# Antibody Fv designs against RNA polymerase subunit omega

The target is DNA-directed RNA polymerase subunit omega from Lentisphaerota, possibly a single domain of it.

Target sequence: MNNSYLERAKQNIPDPQILSVVAAKRAKQLAAGGRPMVKCDSENLLDIALLEIAEGLLSYEFPDENETSAPAEEETAAEEE

Starting Fv, numbered sequentially along each chain: VH: EVQLQQSGPELVKPGASVKMSCKASGYGLYSPLFHWVKQKPGQGLEWIGYIDPVTGKAKYNEKFKGKATLTSDKSSSTAYMELSSLTSEDSAVYYCARGPTLTYWGQGTLVTVSA VL: DIVMTQSPATLSVTPGDRVSLSCRASQSVDEDLHWYRQKSHESPRLLIKYVSELLSGIPSRFSGSGSGSDFTLSINSVEPEDVGVYYCQNSLNNLRTFGSGTKLEIK

Folding the sequences together gives this model.
């Protein structure tokens, strides 16, 4: 885990529980074949996710009780103005 | 193209309070925090704090605790700042900003405190 | 509190000059140091993040360097459009302090 990426990501998402959930969800998407949105020297998927968070590239919504299955990409992009 | 539209200028009397708004619109940058920055005429920038609309929690520069109150309305993508017990020292332009490193800035809200 | 000191306060130059703007922190801010420019009657604009990372759309004549507590913004050939006030800002521990600013003007 890259400590610099983690510290940068904390400056965008200061709540540690939300940060952990967003990073883990993104790392899982990357493992399933999702394409990175950043150039990153690390092949560690968590490092890539943290850098994406640090760059403000990941949308998220706070799920109700269970956050594990909230698909946000299409829904967030299509949400009404 | 994230855009931040701030409320219009305010002319207020000493001792009063003022509440201003910052509405985010557009698409392409996902950073939840709304930051606020003060700039007195002809002077530099001072960071006031941020509000996290996801958690409702704010973080303040110690200098502005008791002066500024930060709130938000997540459903309207709008952040608010209220300044209390106004004095001439509060006359300034107040910016909102978003992004991990304050990438997007509003146009500023001019507050003038005058007797 | 971290104090950010910028020097010089004002820098008057001729187009084509190479200039360097200094920013010093009262303690180490690691690499959490950013540079903004504010033109007259405009909002500030982020130029460089994390010491040396140029934002998209910022001309390559701008560069940043330094580490810890001493930082420099350089413009290798100043153009008239570069006039404005330049602020450094640290974000260490998710707190933010701006420097006092350096006004860049053309002679």
């Amino acid at each position: 885990m890259n400590n610099s990426y983690l510290e940068r990501a904390k400056q965008n998402i200061p709540d540690p529980q939300i940060l952990s959930v967003v990073a883990a969800k993104r790392a899982k998407q990357l493992a399933a074949g999702g394409r990175p949105m950043v150039k990153c020297d690390s092949e560690n998927l968590l490092d890539i996710a943290l850098l994406e968070i640090a760059e403000g590239l990941l949308s998220y919504e706070f799920p109700d009780e269970n956050e594990t299955s909230a698909p946000a990409e299409e829904e967030t992009a299509a949400e009404e103005e | 193209e994230v855009q931040l539209q701030q409320s219009g200028p305010e002319l207020v009397k000493p001792g009063a309070s003022v509440k201003m708004s910052c509405k985010a619109s557009g698409y392409g940058l996902y950073s939840p925090l709304f930051h606020w920055v003060k700039q007195k005429p002809g002077q530099g920038l001072e960071w006031i704090g941020y509000i996290d609309p996801v958690t409702g929690k704010a973080k303040y520069n110690e200098k502005f605790k008791g002066k500024a109150t930060l709130t938000s309305d997540k459903s309207s993508s709008t952040a608010y700042m209220e300044l209390s017990s106004l004095t001439s020292e509060d006359s300034a332009v107040y910016y909102c900003a978003r992004g991990p490193t304050l990438t997007y800035w509003g146009q500023g809200t001019l507050v003038t405190v005058s007797a | 509190d971290i104090v950010m000191t910028q020097s010089p306060a004002t820098l008057s130059v001729t187009p084509g000059d190479r200039v360097s703007l200094s920013c010093r922190a009262s303690q180490s801010v690691d690499e959490d140091l950013h540079w903004y420019r504010q033109k007259s009657h405009e909002s500030p604009r982020l130029l460089i993040k994390y010491v040396s990372e140029l934002l998209s759309g910022i001309p390559s004549r701008f560069s940043g360097s330094g580490s810890g507590s001493d930082f420099t913004l350089s413009i290798n050939s100043v153009e008239p459009e570069d006039v404005g006030v330049y602020y450094c800002q640290n974000s260490l521990n998710n707190l933010r302090t701006f420097g006092s600013g350096t006004k860049l003007e053309i002679k």

All structures here, and every gain, loss or tie, were computed rather than measured.

## 1. Light Y50G

Light Y50G scored far below the parent, the starting Fv. The tyrosine in CDR-L2 had rested against target R8, and with glycine no reliable complex was predicted. An aromatic ring offers arginine a broad surface to lie on, which glycine cannot supply.

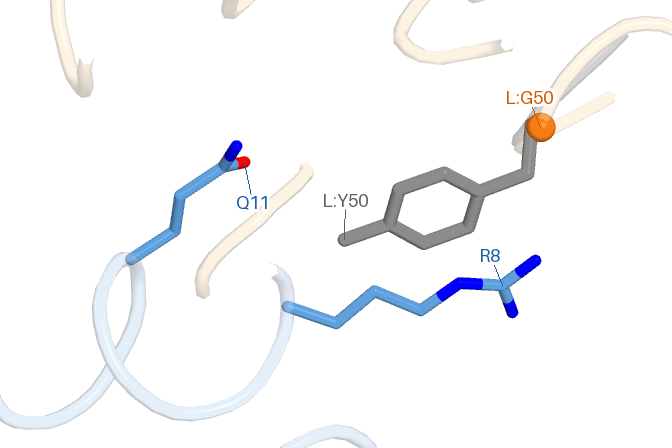
Light Y50G overlaid on the parent's pose near target R8 and Q11, with the old side chain gray, the new residue orange and the target blue. Dashes in these pictures mark polar contacts in a single prediction; only those that persist from model to model count as bonds in the text.

## 2. Light Y50I

With light Y50I, predicted affinity decreased sharply. The binding mode was again uncertain. A branched hydrophobic side chain apparently could not stand in for the flat ring beside target R8.

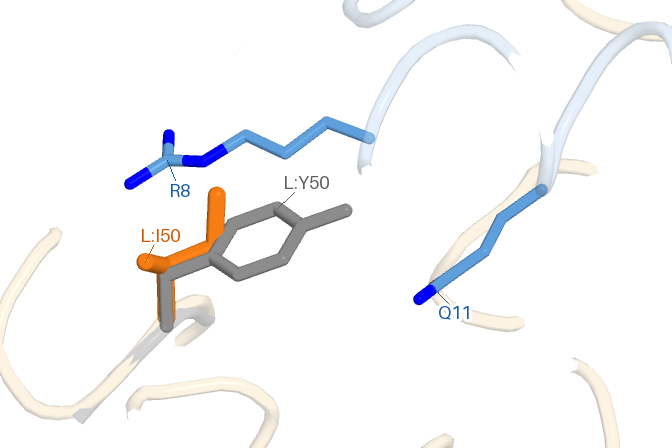
Light Y50I overlaid on the parent's pose near target R8 and Q11.

## 3. Heavy Y30N and V54I

Heavy Y30N with V54I ranked about level with the parent and was not kept. In CDR-H1, Y30 had made a backbone hydrogen bond with target G56 and covered L57, L58 and S59. Asparagine hydrogen-bonded to target G56 and N12, but covered less of that loop. In CDR-H2, I54 kept valine's contact with target Y60 and traded F62 for I18. The separate effects could not be resolved.

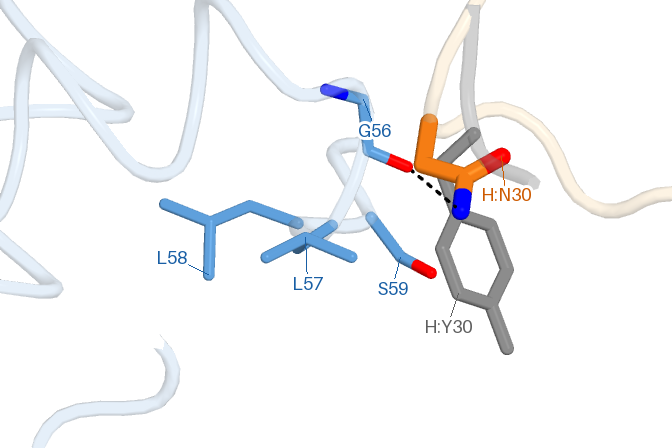
Heavy Y30N beside target G56 to S59, with the parent overlaid on the new pose.

## 4. Light Y50W

The calculation strongly disfavored light Y50W. It gave no dependable placement on the target, so aromaticity alone was not enough beside target R8. Since glycine, isoleucine and tryptophan all fared badly, the site probably needed tyrosine's particular shape, its hydroxyl, or both.

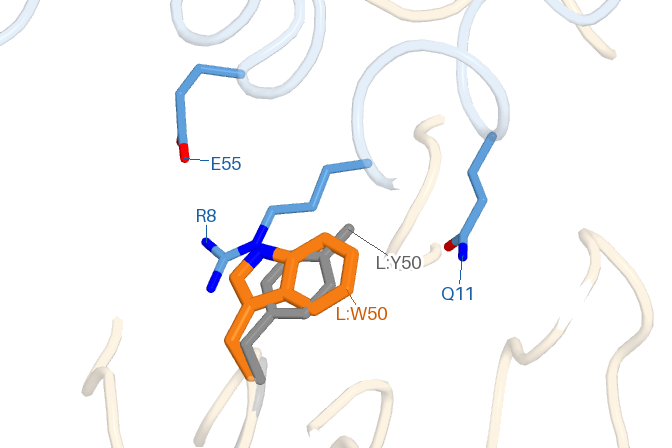
Light Y50W overlaid on the parent's pose near target R8, Q11 and E55.

## 5. Heavy L29N and P100V

Heavy L29N plus P100V ranked far worse than the parent. L29 had touched target G56, while P100 in CDR-H3 had sat against target N12, A54 and E55. The variant could not be placed with confidence. Losing proline's rigidity may have mattered, but neither change was isolated.

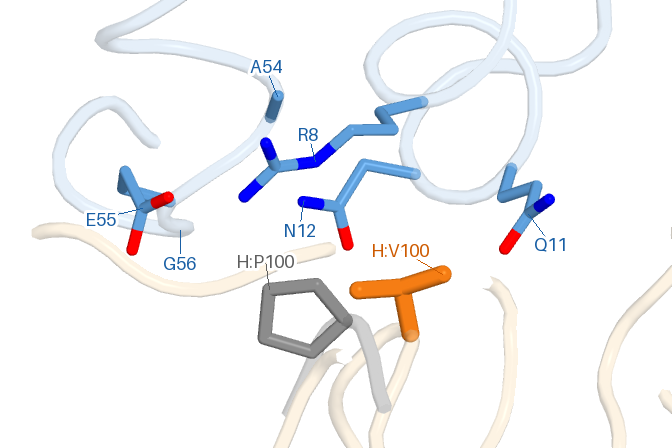
Heavy P100V with target R8, Q11, N12, A54, E55 and G56.

## 6. Heavy L29G

Predicted affinity increased with heavy L29G, which became the parent. Leucine's contact with target G56 faded to a graze, heavy Y30 lost target L57, and heavy P100 lost target A54. These losses did not explain the gain, though glycine may have let CDR-H1 settle more comfortably.

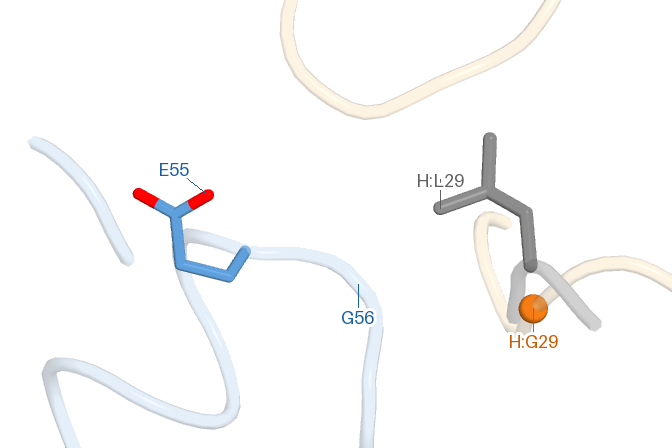
Heavy L29G beside target E55 and G56.

## 7. Light D32N

Light D32N scored above the parent and was carried forward. Aspartate in CDR-L1 had only brushed target Q11, whereas asparagine hydrogen-bonded to it. The amide can donate as well as accept hydrogen bonds, and it removed a negative charge in the vicinity of target E7, either of which could have helped.

Light E31 also gained a hydrogen bond to target S4, and the light N93 backbone gained one to target E7. Heavy P100 picked up target N12, while heavy Y30 lost packing with target L58 and S59.

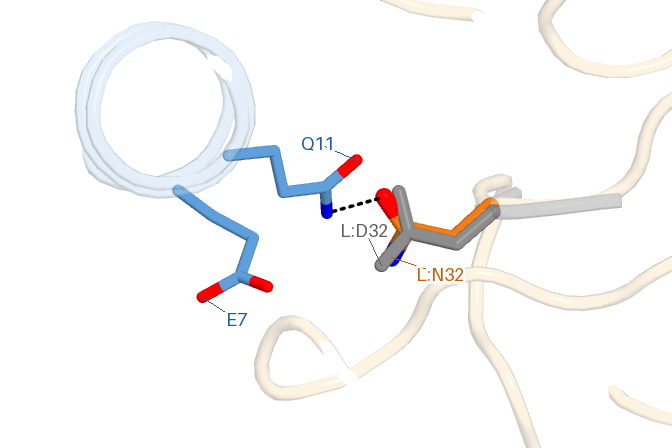
Light D32N with target E7 and Q11.

## 8. Heavy Y30N

On its own, heavy Y30N ranked worse than the parent. Y30 now had backbone hydrogen bonds with target N12, G56 and L58, lay against I13, and both touched and hydrogen-bonded to Y60. Asparagine made only glancing contacts. The ring probably helped seat this loop, and the tie in design 3 may have reflected V54I or the different parent.

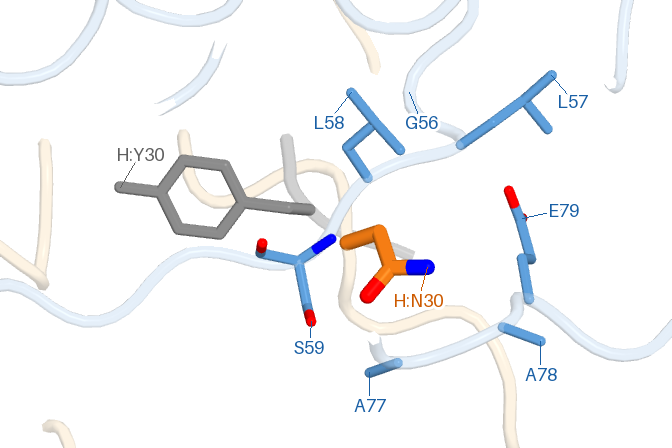
Heavy Y30N with target G56 to S59 and A77 to E79.

## 9. Heavy L33I

Heavy L33I was disfavored by the calculation. Both side chains met target P14, but neighboring heavy Y30 lost its hold on target N12, I13 and Y60. Heavy P32, D52 and V54 gained contacts with target Y60 without making up the difference. Branching closer to the backbone may have disturbed CDR-H1.

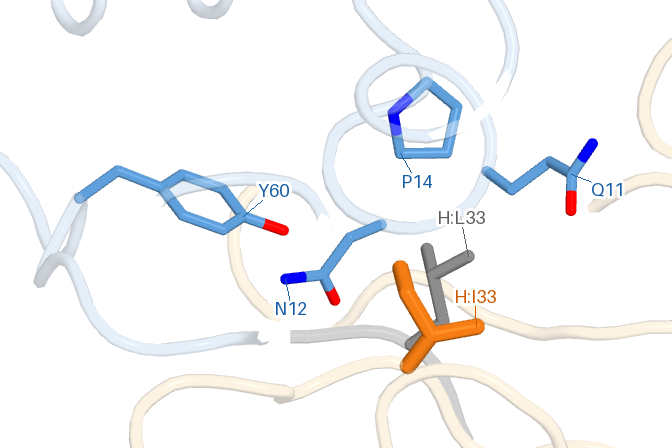
Heavy L33I with target Q11, N12, P14 and Y60.

## 10. Heavy S31H and P32S

Together, heavy S31H and P32S decreased predicted affinity. Histidine gave up serine's hydrogen bond to target N12, instead contacting N12, I13 and Y60 and pairing with the L58 backbone. S32 kept little of proline's contact with target N12.

Heavy K57 gained a salt bridge with target D15, but heavy Y30 again lost target N12, I13 and Y60. Histidine seemed to take over tyrosine's place, although either change could have caused the decline.

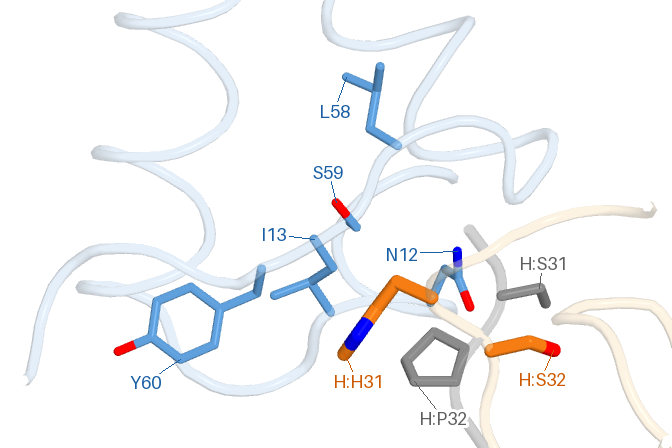
Heavy S31H and P32S near target N12, I13 and L58 to Y60, with the parent overlaid on the new pose.

## 11. Heavy S31L and light R96Y

Heavy S31L with light R96Y ranked better, and both changes entered the parent. Leucine dropped the hydrogen bond to target N12 and only skimmed N12 and G56. Light residue 96, in CDR-L3, stayed at the fringe of target Q11. Heavy Y30 regained target L58 and S59 while losing Y60. The benefit was probably indirect and could not be assigned to either change.

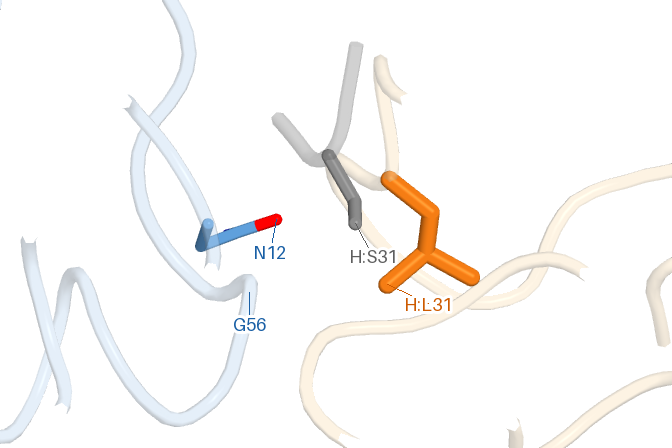
Heavy S31L beside target N12 and G56.

## 12. Light N93H

Light N93H left predicted affinity essentially unchanged, so the parent stayed. Histidine kept the backbone hydrogen bond from CDR-L3 to target E7 and added a side-chain bond. The added bond may have been worth little more than the bonds to water it replaced.

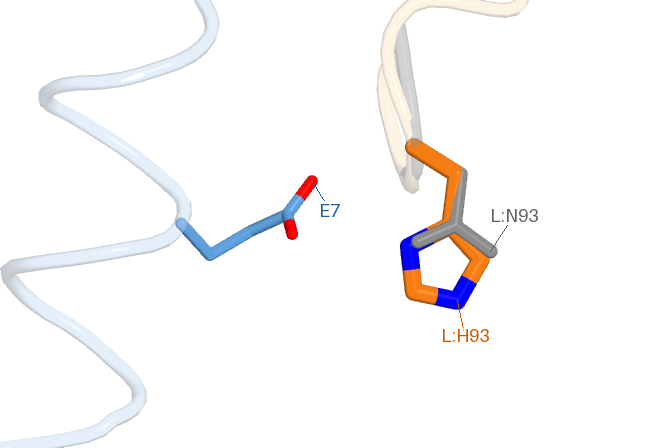
Light N93H beside target E7.

## 13. Heavy Y50N

Heavy Y50N scored below the parent. The CDR-H2 tyrosine had lain against target P14, while asparagine made no lasting contact. Proline rings stack well on aromatic faces, and the short, polar amide was presumably a poor substitute.

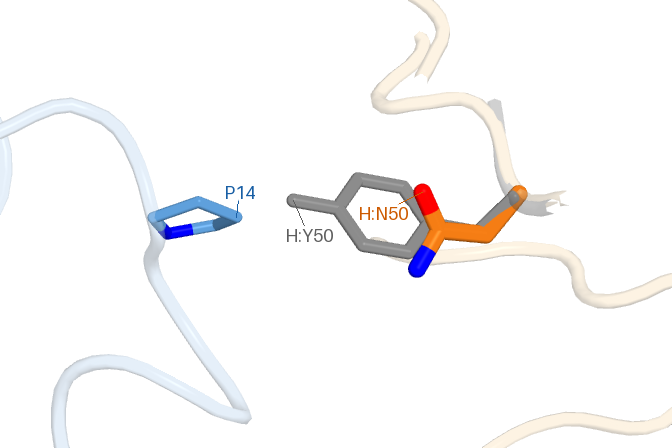
Heavy Y50N beside target P14.

## 14. Heavy Y30N and light L92Y

The calculation disfavored heavy Y30N combined with light L92Y. Heavy N30 touched target S59 and Y60 but lost the backbone bonds to N12 and G56 and the packing with I13 and L58. In CDR-L3, tyrosine kept only a trace of leucine's contact with target E7. Heavy P100 moved from target N12 to E55. The result agreed with design 8, leaving L92Y's own effect unknown.

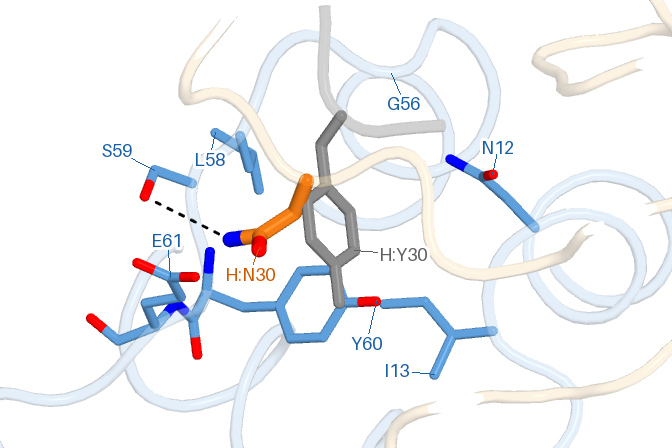
Heavy Y30N with target N12, I13, G56 and L58 to E61.

## 15. Heavy K57E

Predicted affinity decreased with heavy K57E. The CDR-H2 lysine had formed a salt bridge with target D15, and glutamate found no steady partner. Heavy P100 again traded target N12 for E55. Swapping an attractive charge for a repulsive one was the likely cost.

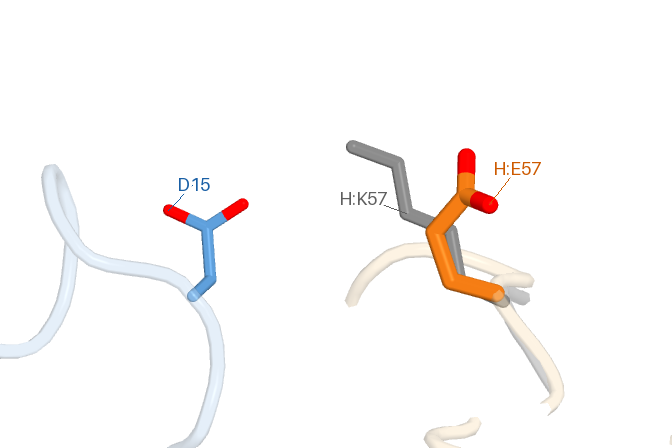
Heavy K57E beside target D15.

## 16. Heavy P100R

Heavy P100R ranked far worse than the parent. Proline had nestled against target N12, and arginine yielded no trustworthy complex. This and design 5 were consistent with CDR-H3 needing a compact, rigid residue here.

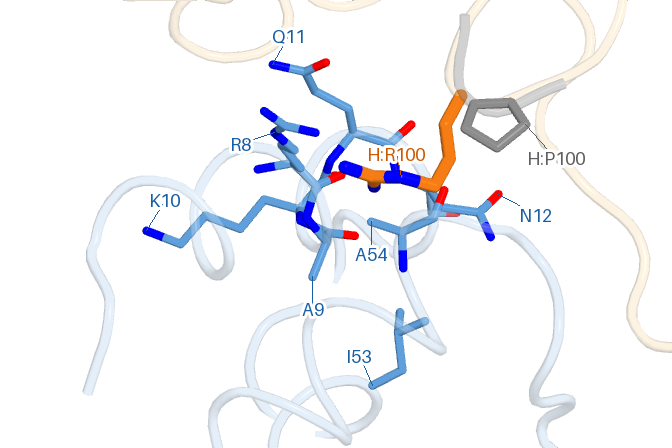
Heavy P100R overlaid on the parent's pose near target R8 to N12, I53 and A54.

## 17. Heavy Y30R

Heavy Y30R scored below the parent. Arginine reached target Y60 but gave up the backbone bonds to N12 and G56 and the contacts with I13, L58 and S59. Heavy P100 also slid from target N12 to E55. A long, flexible side chain apparently did not seat the loop as the ring had.

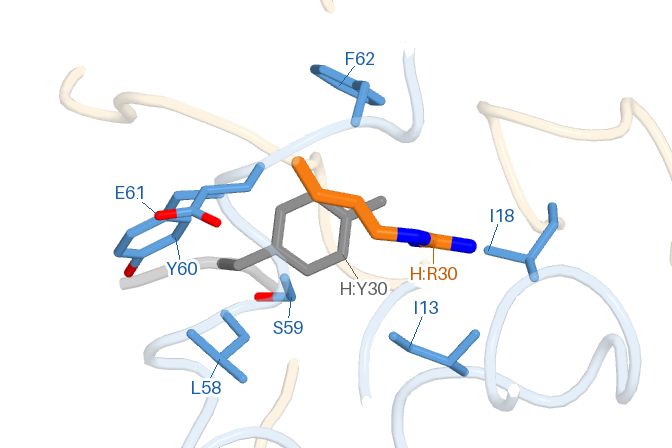
Heavy Y30R near target I13, I18 and L58 to F62, with the parent overlaid on the new pose.

## 18. Heavy T55D

Heavy T55D was strongly disfavored by the calculation. Threonine in CDR-H2 had rested against target D15, so aspartate put like charges side by side. The pose shifted, and heavy Y30 lost its backbone bonds to target N12 and G56 and its contact with I13. Repulsion probably drove the move, which new contacts with target E55, G56 and Y60 did not offset.

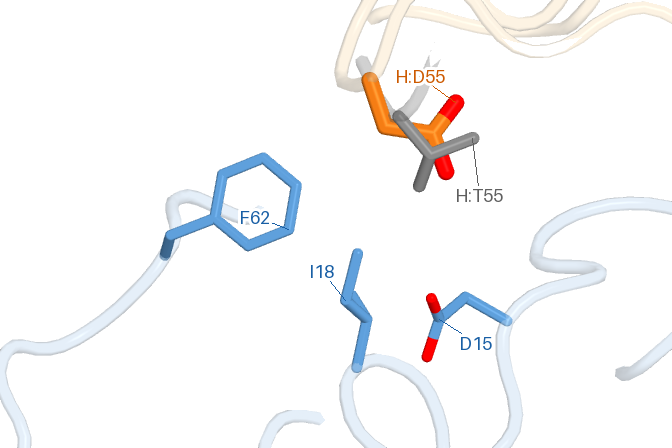
Heavy T55D with target D15, I18 and F62.

## What this target wants from a binder

The best overall was design 11, carrying heavy L29G and S31L with light D32N and R96Y. It ranked far better than the start, with a confidently predicted interface.

Final sequence: VH: EVQLQQSGPELVKPGASVKMSCKASGYGGYLPLFHWVKQKPGQGLEWIGYIDPVTGKAKYNEKFKGKATLTSDKSSSTAYMELSSLTSEDSAVYYCARGPTLTYWGQGTLVTVSA VL: DIVMTQSPATLSVTPGDRVSLSCRASQSVDENLHWYRQKSHESPRLLIKYVSELLSGIPSRFSGSGSGSDFTLSINSVEPEDVGVYYCQNSLNNLYTFGSGTKLEIK

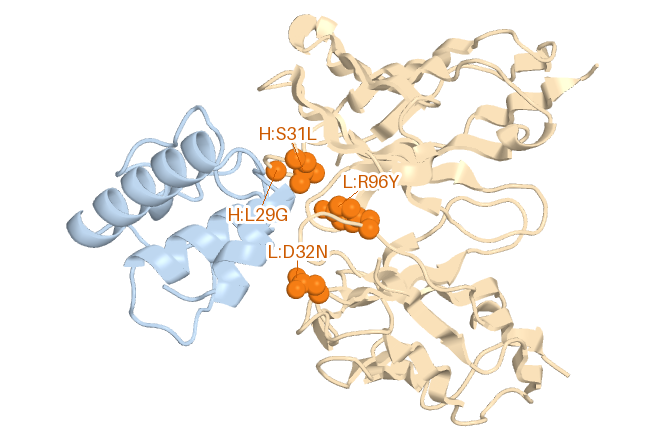
The final complex, with the target pale blue, the binder pale orange and the changed side chains as orange spheres.

On the light chain, the predictions favor tyrosine at 50, lying against target R8 and hydrogen-bonding to Q11, and a neutral amide at 32, also bonding to Q11. Light S91 and N94 surround that same glutamine. Light E31 and E53 pair with target R8, and light K49 with target E55, though these salt bridges were not varied.

On the heavy chain, they favor tyrosine at 30 against target I13, L58 and S59, with its backbone bonded to N12 and G56. They also favor leucine at 33 and tyrosine at 50 against target P14, and proline at 100 against target N12. Beside target D15, the preference is for neutral threonine at heavy 55 and positive lysine at heavy 57. Glycine at heavy 29 and the heavy L31/light Y96 pair are favored despite little direct contact.

By these calculations, the things to avoid are acidic residues near target D15, replacements for light Y50 or heavy P100, and changes that pull heavy Y30 away from its contacts.